Researcher: The target is an SDR family NAD(P)-dependent oxidoreductase from Alphaproteobacteria.

Target sequence: MVATGILHDEHLRPEKSLRDLSSQNFETVFKVNTIVPALIAKYFLPLLSRNTGSVFAALSARVGSISDNQLGGWYAYRASKSALNMIIKSASIEVARKNPQAIVVGLHPGTVDSNLSKPFQHSVDANKLFTPEYAAQKMLLVLDCLTPSQTGKCFAWDGSEILP

Starting minibinder: DDDDEPFAIVRDGDTVYLVFGDDDIDNIEENLSKLKKKIYPVKNPFVQALVKLLKKRKMRIYVINLSKDSYLESFKQ

This is the structural model for those sequences.
Amino acid sequence: MVATGILHDEHLRPEKSLRDLSSQNFETVFKVNTIVPALIAKYFLPLLSRNTGSVFAALSARVGSISDNQLGGWYAYRASKSALNMIIKSASIEVARKNPQAIVVGLHPGTVDSNLSKPFQHSVDANKLFTPEYAAQKMLLVLDCLTPSQTGKCFAWDGSEILP
Amino acid sequence: DDDDEPFAIVRDGDTVYLVFGDDDIDNIEENLSKLKKKIYPVKNPFVQALVKLLKKRKMRIYVINLSKDSYLESFKQ
């Protein structure tokens, strides 16, 4: 789950050490985890209604938090999600100038039991593995409770903030 | 592919967009300009759960797949 299903196929593996770094893996991971969400934001953010608390929520990851990083590794993955979080923050500042009710955030939905999250499930705290139904319910609750003052931030499935 | 989690969830009033894509950056901007309304089969269990919950809220739901020419479901209950 930490990694979106877009990057966990047989061709991409998280780096365990510096020796595993490759420029090609970095390029692929950044395309999907950083550039694509940024282009989606470019398209959708100007379209958000100005009279409601509209929400743009990019699926980010706790592994992108520098302050939360204890384990290391996963160089391209962590870096790409950290970069996404910066883009979210920058976009929130720009959007707020003309649409102060808009909410632009990152979300970490927890680890969901799906085909796309299976490579990471062995490293996940058992208390954080969710059914798809539970994860969807928790994510919608977070979205329901967001306010404009929380724009630019990243939140976990339980509503707690994930610090940069 | 169709099993992926969304890149983004966008809520705007009574409408929700669930946005997917692939790694073909060269075509992302073009694909965004070509968005079409079409029935999109939702295979990811997390997305299926989201759609079910959003339907209970009587939301209009668009599922957008940037790697394909198709997306869509607007649901009435």
């Amino acid at each position: 789950m930490v990694a979106t299903g877009i990057l966990h196929d047989e061709h991409l593996r998280p780096e365990k050490s510096l020796r595993d770094l490759s420029s090609q893996n970095f390029e692929t991971v950044f395309k999907v985890n950083t550039i694509v969400p940024a282009l989606i934001a470019k398209y959708f953010l100007p379209l958000l209604s100005r009279n409601t608390g509209s929400v743009f929520a990019a699926l980010s990851a706790r592994v992108g938090s520098i302050s939360d990083n204890q384990l290391g590794g996963w160089y391209a993955y962590r870096a790409s999600k950290s970069a996404l979080n910066m883009i979210i923050k920058s976009a929130s500042i720009e959007v707020a100038r003309k649409n102060p009710q808009a909410i632009v955030v990152g979300l970490h939905p927890g680890t969901v039991d799906s085909n796309l999250s299976k490579p990471f499930q062995h490293s996940v705290d058992a208390n954080k593995l969710f059914t798809p139904e539970y994860a969807a319910q928790k994510m919608l609750l977070v979205l329901d409770c967001l306010t404009p003052s929380q724009t630019g931030k990243c939140f976990a499935w339980d509503g707690s903030e994930i610090l940069p | 592919d169709d099993d992926d989690e969304p890149f983004a969830i966008v809520r705007d009033g009574d409408t929700v967009y669930l946005v997917f894509g692939d790694d073909d950056i060269d075509n992302i901007e073009e694909n965004l300009s070509k968005l079409k309304k079409k029935i999109y089969p939702v295979k990811n269990p997390f997305v299926q759960a989201l759609v079910k919950l959003l339907k209970k809220r009587k939301m209009r739901i668009y599922v957008i797949n940037l790697s394909k020419d198709s997306y869509l479901e607007s649901f009435k209950q």

Modeller: All structures and outcomes here are computer predictions, with no measurements behind them.

Researcher: The first trial makes p.Arg11Leu, p.Tyr17Glu and p.Arg57Glu in the binder. Both arginines form salt bridges with target Asp144, and Tyr17 rests against target Phe44. What happens?

Modeller: Computed binding drops sharply, and the mutations are discarded. The binder cannot be placed reliably. Losing the salt bridges and putting negative charge beside an acid and an aromatic ring could all contribute.

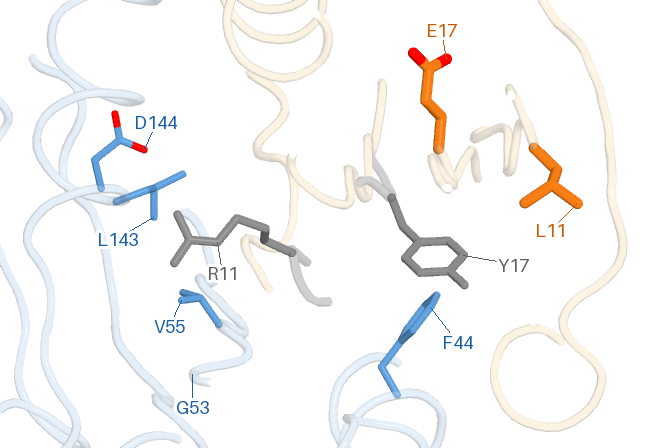
Binder p.Arg11Leu and p.Tyr17Glu are overlaid on the earlier pose, with old side chains gray, new ones orange, and target residues including Phe44 and Asp144 blue. Dashes in these pictures mark polar contacts in a single prediction; the text follows the consensus of the predictions, so the two can differ.

Researcher: What about p.Asp4Asn, p.Ile25Glu and p.Leu54Glu? Binder Asp4 has no stable partner, loop residue Ile25 meets target Lys31, Ile35 and Val36, and Leu54 in helix 2 meets target Leu140.

Modeller: The set scores below the starting design and is dropped. Asn4 stays free, Glu25 only grazes target Lys31, and Glu54 loses contact. Charged groups probably suit these largely hydrophobic patches poorly.

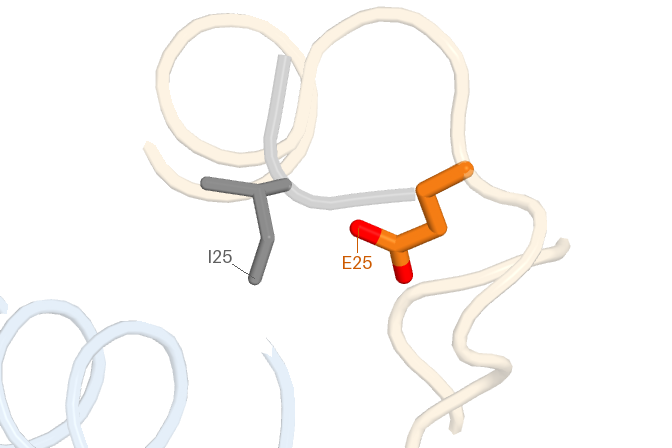
Binder p.Ile25Glu is shown with the old binder overlaid on the new pose.

Researcher: And p.Leu50Ala, p.Leu54Val and p.Arg57Tyr in helix 2? The original residues all touch target Leu140, with Leu50 also reaching target Ala136 and Arg57 pairing with target Asp144.

Modeller: The modelled interaction gets weaker, so the starting design stays. None of the replacements holds a steady contact. Alanine and valine seem too short, and tyrosine cannot form the salt bridge.

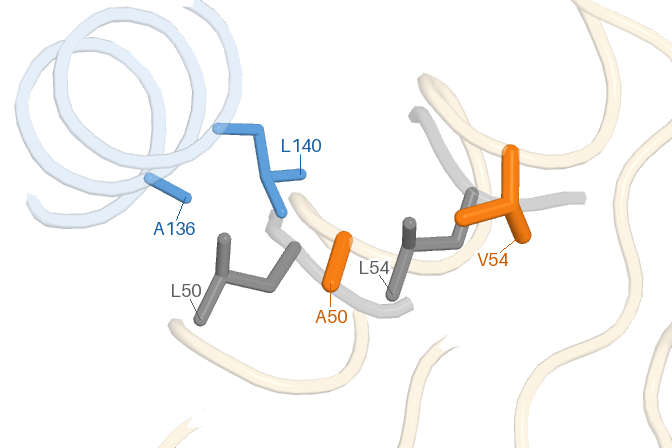
Binder p.Leu50Ala and p.Leu54Val appear with target Ala136 and Leu140.

Researcher: How does p.Ile25Val fare alone, in the loop against target Lys31, Ile35 and Val36?

Modeller: It is predicted to be tolerated, but is not kept. The shorter valine loses target Val36 while retaining the others, which apparently suffices.

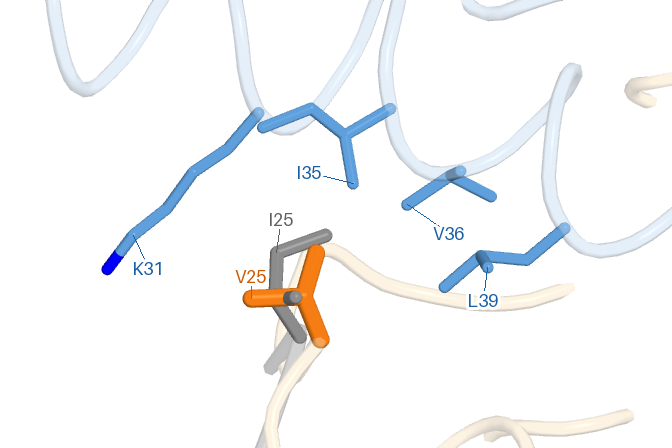
Binder p.Ile25Val appears with target Lys31, Ile35 and Val36.

Researcher: Next come p.Asp3Glu, p.Leu35Ile and p.Leu54Phe. Binder Asp3 brushes target Asn115, loop residue Leu35 meets target Tyr43, and Leu54 meets target Leu140.

Modeller: Computed binding is about level, and the starting design stands. Glu3 hydrogen-bonds to target Asn115, while Ile35 and Phe54 keep the same partners. Those positions seem to accept other bulky hydrophobic residues, though opposing effects could be cancelling.

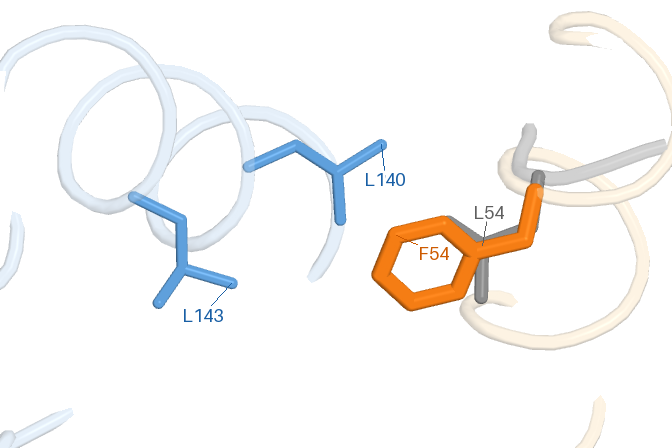
Binder p.Leu54Phe is drawn beside target Leu140 and Leu143.

Researcher: What does p.Asp3Val do, replacing that aspartate near the binder's N terminus that brushes target Asn115?

Modeller: It is predicted to be advantageous and gives the best design so far. Val3 has no stable partner. Elsewhere, binder Ile9 gains target Leu143 and binder Phe46 gains target Pro109, while binder Phe7 and Ile25 lose some packing. The binder may settle differently, but the contacts offer no clear explanation.

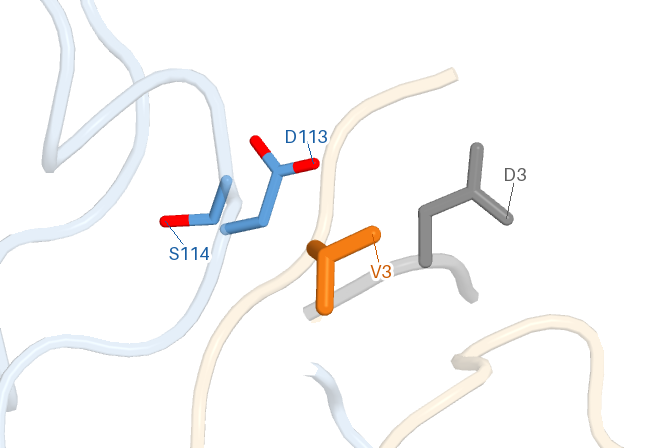
Binder p.Asp3Val appears near target Asp113 and Ser114, with the old binder overlaid on the new pose.

Researcher: Onto that go p.Ala8Gly, p.Asp23Thr and p.Arg57Met. Ala8 in strand 1 touches target Phe56, loop residue Asp23 currently has no steady partner, and Arg57 meets target Leu140 and Asp144.

Modeller: This scores far below the best design so far and is discarded, with no reliable placement to inspect. Glycine may loosen the strand that pairs with the target's sheet, and methionine removes the charge facing Asp144. The trial cannot separate these effects.

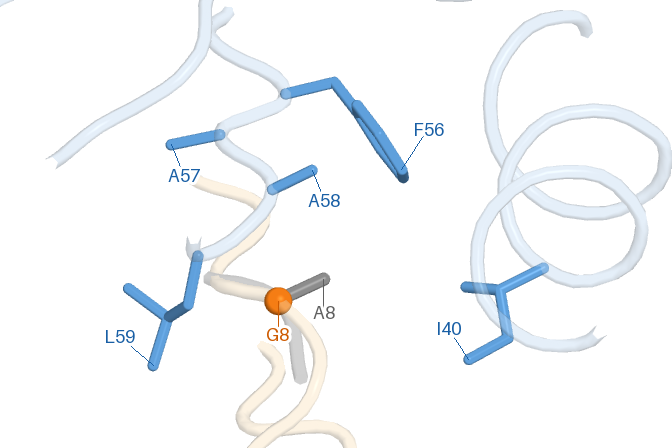
Binder p.Ala8Gly is shown with target Phe56, Ala57 and Leu59.

Researcher: What about p.Pro6Ile, p.Phe46Leu and p.Ser74Val? Pro6 in strand 1 touches target Leu59. Phe46 in helix 2 meets target Pro109, Val112, Ala135, Ala136 and Met139. Ser74 in strand 4 has no stable target contact.

Modeller: Computed binding goes up, and all three carry forward. Ile6 keeps target Leu59, Leu46 trades target Pro109 and Val112 for Pro132, and Val74 stays off the interface. Isoleucine and valine favor strands and leucine favors helices, which may help, but no single mutation can take the credit.

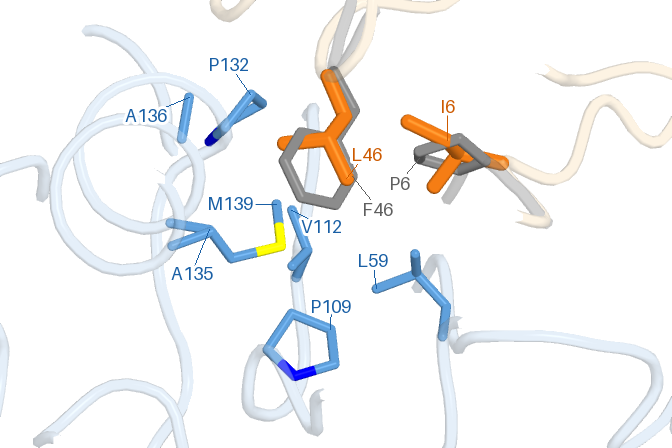
Binder p.Phe46Leu and p.Pro6Ile appear with target residues including Leu59, Pro132 and Met139.

Researcher: And p.Leu32Phe, where the helix 1 leucine leans on target Tyr43?

Modeller: The modelled interaction is essentially unchanged, so leucine stays. Phe32 reaches target Ile40 and Phe44 as well, but binder Leu35 loses target Tyr43 and binder Leu46 loses target Ala135, perhaps offsetting the gain.

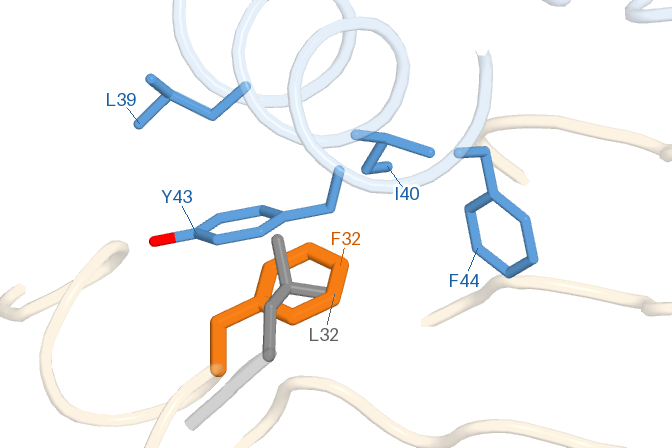
Binder p.Leu32Phe is drawn with target Ile40, Tyr43 and Phe44.

Researcher: Binder Asp23 now lightly touches target Val32. What comes of p.Asp23Ser?

Modeller: It scores about the same and is not adopted. Serine only skims target Ile6 and Val32, suggesting a peripheral position.

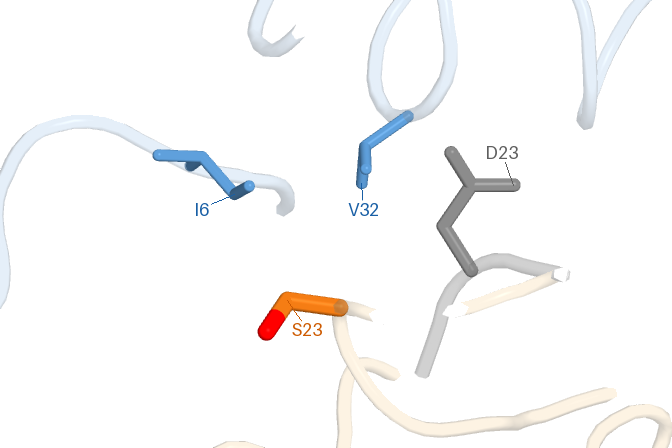
Binder p.Asp23Ser appears near target Ile6 and Val32, with the old binder overlaid on the new pose.

Researcher: How about p.Asp12His? This strand 1 aspartate hydrogen-bonds to target Ser49 and Thr52.

Modeller: It is predicted to be tolerated, without a gain, so aspartate remains. Histidine lies against target Leu48 and Ser49, and that packing may compensate for the lost hydrogen bonds.

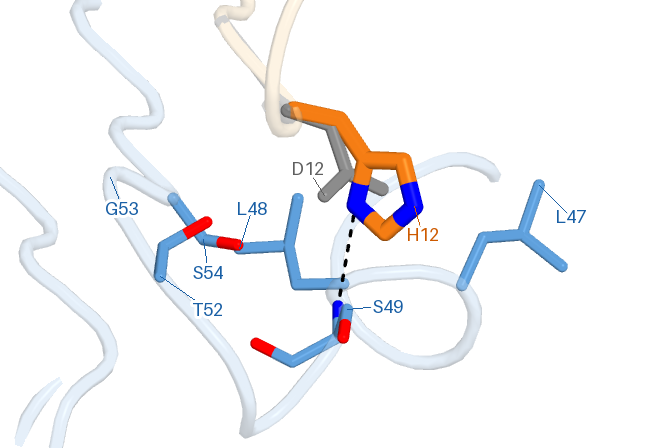
Binder p.Asp12His is shown with target Leu48, Ser49 and Thr52.

Researcher: And p.Leu50Ile, where the leucine now contacts target Ala136, Met139 and Leu140?

Modeller: Computed binding hardly moves, and leucine is retained. Isoleucine loses target Leu140 but holds the others, apparently supplying enough bulk where the earlier alanine lost contact.

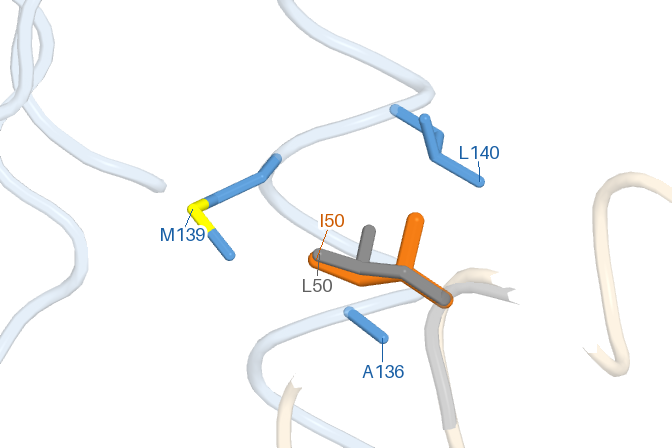
Binder p.Leu50Ile appears with target Ala136, Met139 and Leu140.

Researcher: What does p.Asp23Lys do, reversing the charge of the loop residue that skims target Val32?

Modeller: It scores level with the best design so far and is set aside. Lysine touches target Ile6 and forms a salt bridge with target Asp9. Such a bridge may add little at the interface's edge, where water competes for the charges.

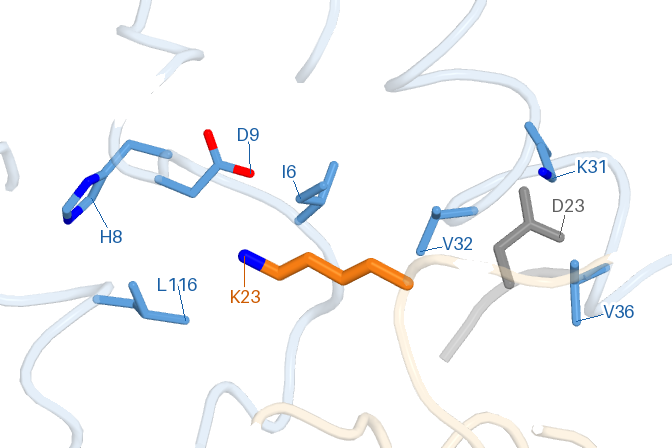
Binder p.Asp23Lys is drawn with target residues including Ile6, Asp9 and Val32.

Researcher: What about p.Val10Ile? This strand 1 valine sits against target Phe44 and Phe56.

Modeller: The modelled interaction gets stronger, and the mutation is kept. Isoleucine meets the same rings, probably filling the space more snugly with its extra carbon while still suiting a strand. Binder Phe7 and Ile9 also regain target Pro37 and Met139, respectively, though binder Leu35 loses target Tyr43.

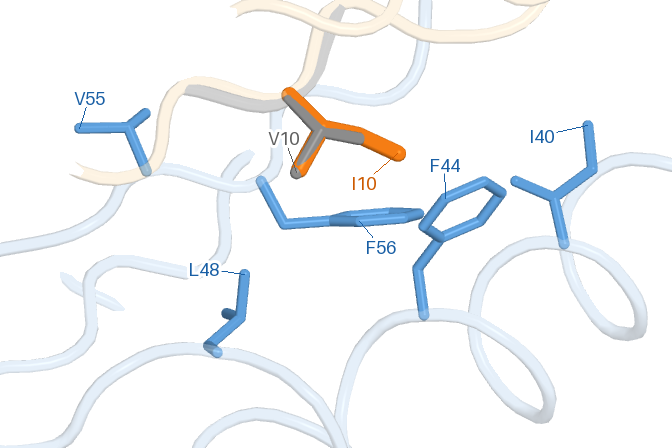
Binder p.Val10Ile appears with target Phe44, Phe56 and neighboring residues.

Researcher: And p.Gly21Ser, p.Asp22Ser and p.Leu53Lys? Binder Gly21 in strand 2 and Asp22 in the following loop lack stable partners, while Leu53 in helix 2 meets target Ala136, Gln137 and Leu140.

Modeller: Together they are predicted to be neutral and are not kept. The serines stay unengaged. Lysine keeps leucine's partners and adds target Glu133, its long hydrocarbon stem plausibly standing in for leucine.

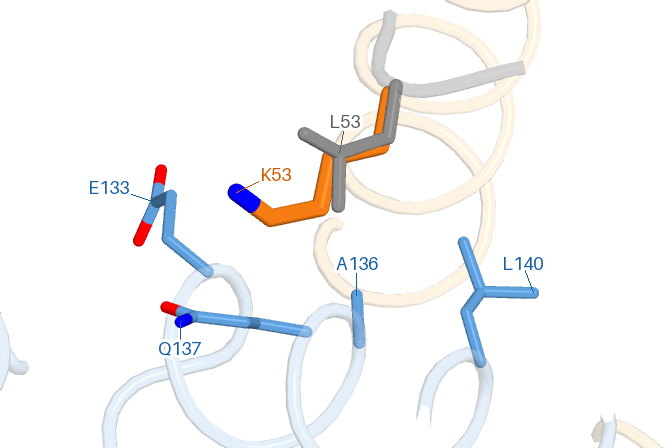
Binder p.Leu53Lys is shown with target Glu133, Ala136, Gln137 and Leu140.

Researcher: Which design is best overall?

Modeller: The one carrying p.Asp3Val, p.Pro6Ile, p.Val10Ile, p.Phe46Leu and p.Ser74Val, whose computed binding is far above the start.

Final sequence: DDVDEIFAIIRDGDTVYLVFGDDDIDNIEENLSKLKKKIYPVKNPLVQALVKLLKKRKMRIYVINLSKDSYLEVFKQ

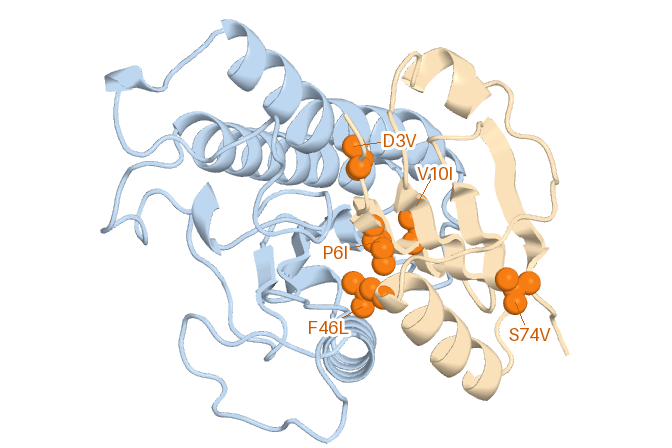
The final complex shows the target in pale blue and the binder in pale orange, with side chains that differ from the start as orange spheres.

Researcher: What does this target want from a binder?

Modeller: The predictions favor a strand whose backbone pairs, through binder positions 7, 9 and 11, with target Leu59, Ala57 and Val55. Its side chains at 6 to 10 are hydrophobic. Phe7 covers the target helix from Val32 to Ile40, and isoleucine is preferred to valine at 10, against target Phe44 and Phe56. Binder Tyr17, Val19 and Ile64 also surround target Phe44, while helix 1 offers Ile28 and Leu32 around target Leu39.

They also favor bulky hydrophobic residues at binder positions 46, 50 and 54, and a long side chain at 53, along the target helix bearing Ala136, Met139 and Leu140. Binder Arg11 and Arg57 complement target Asp144.

The predictions discourage removing those arginines, putting glycine in the pairing strand, shrinking the leucines at 50 and 54, or placing glutamate against hydrophobic patches, although each warning rests on combined mutations. Extra polar contacts at the rim bring little computed benefit.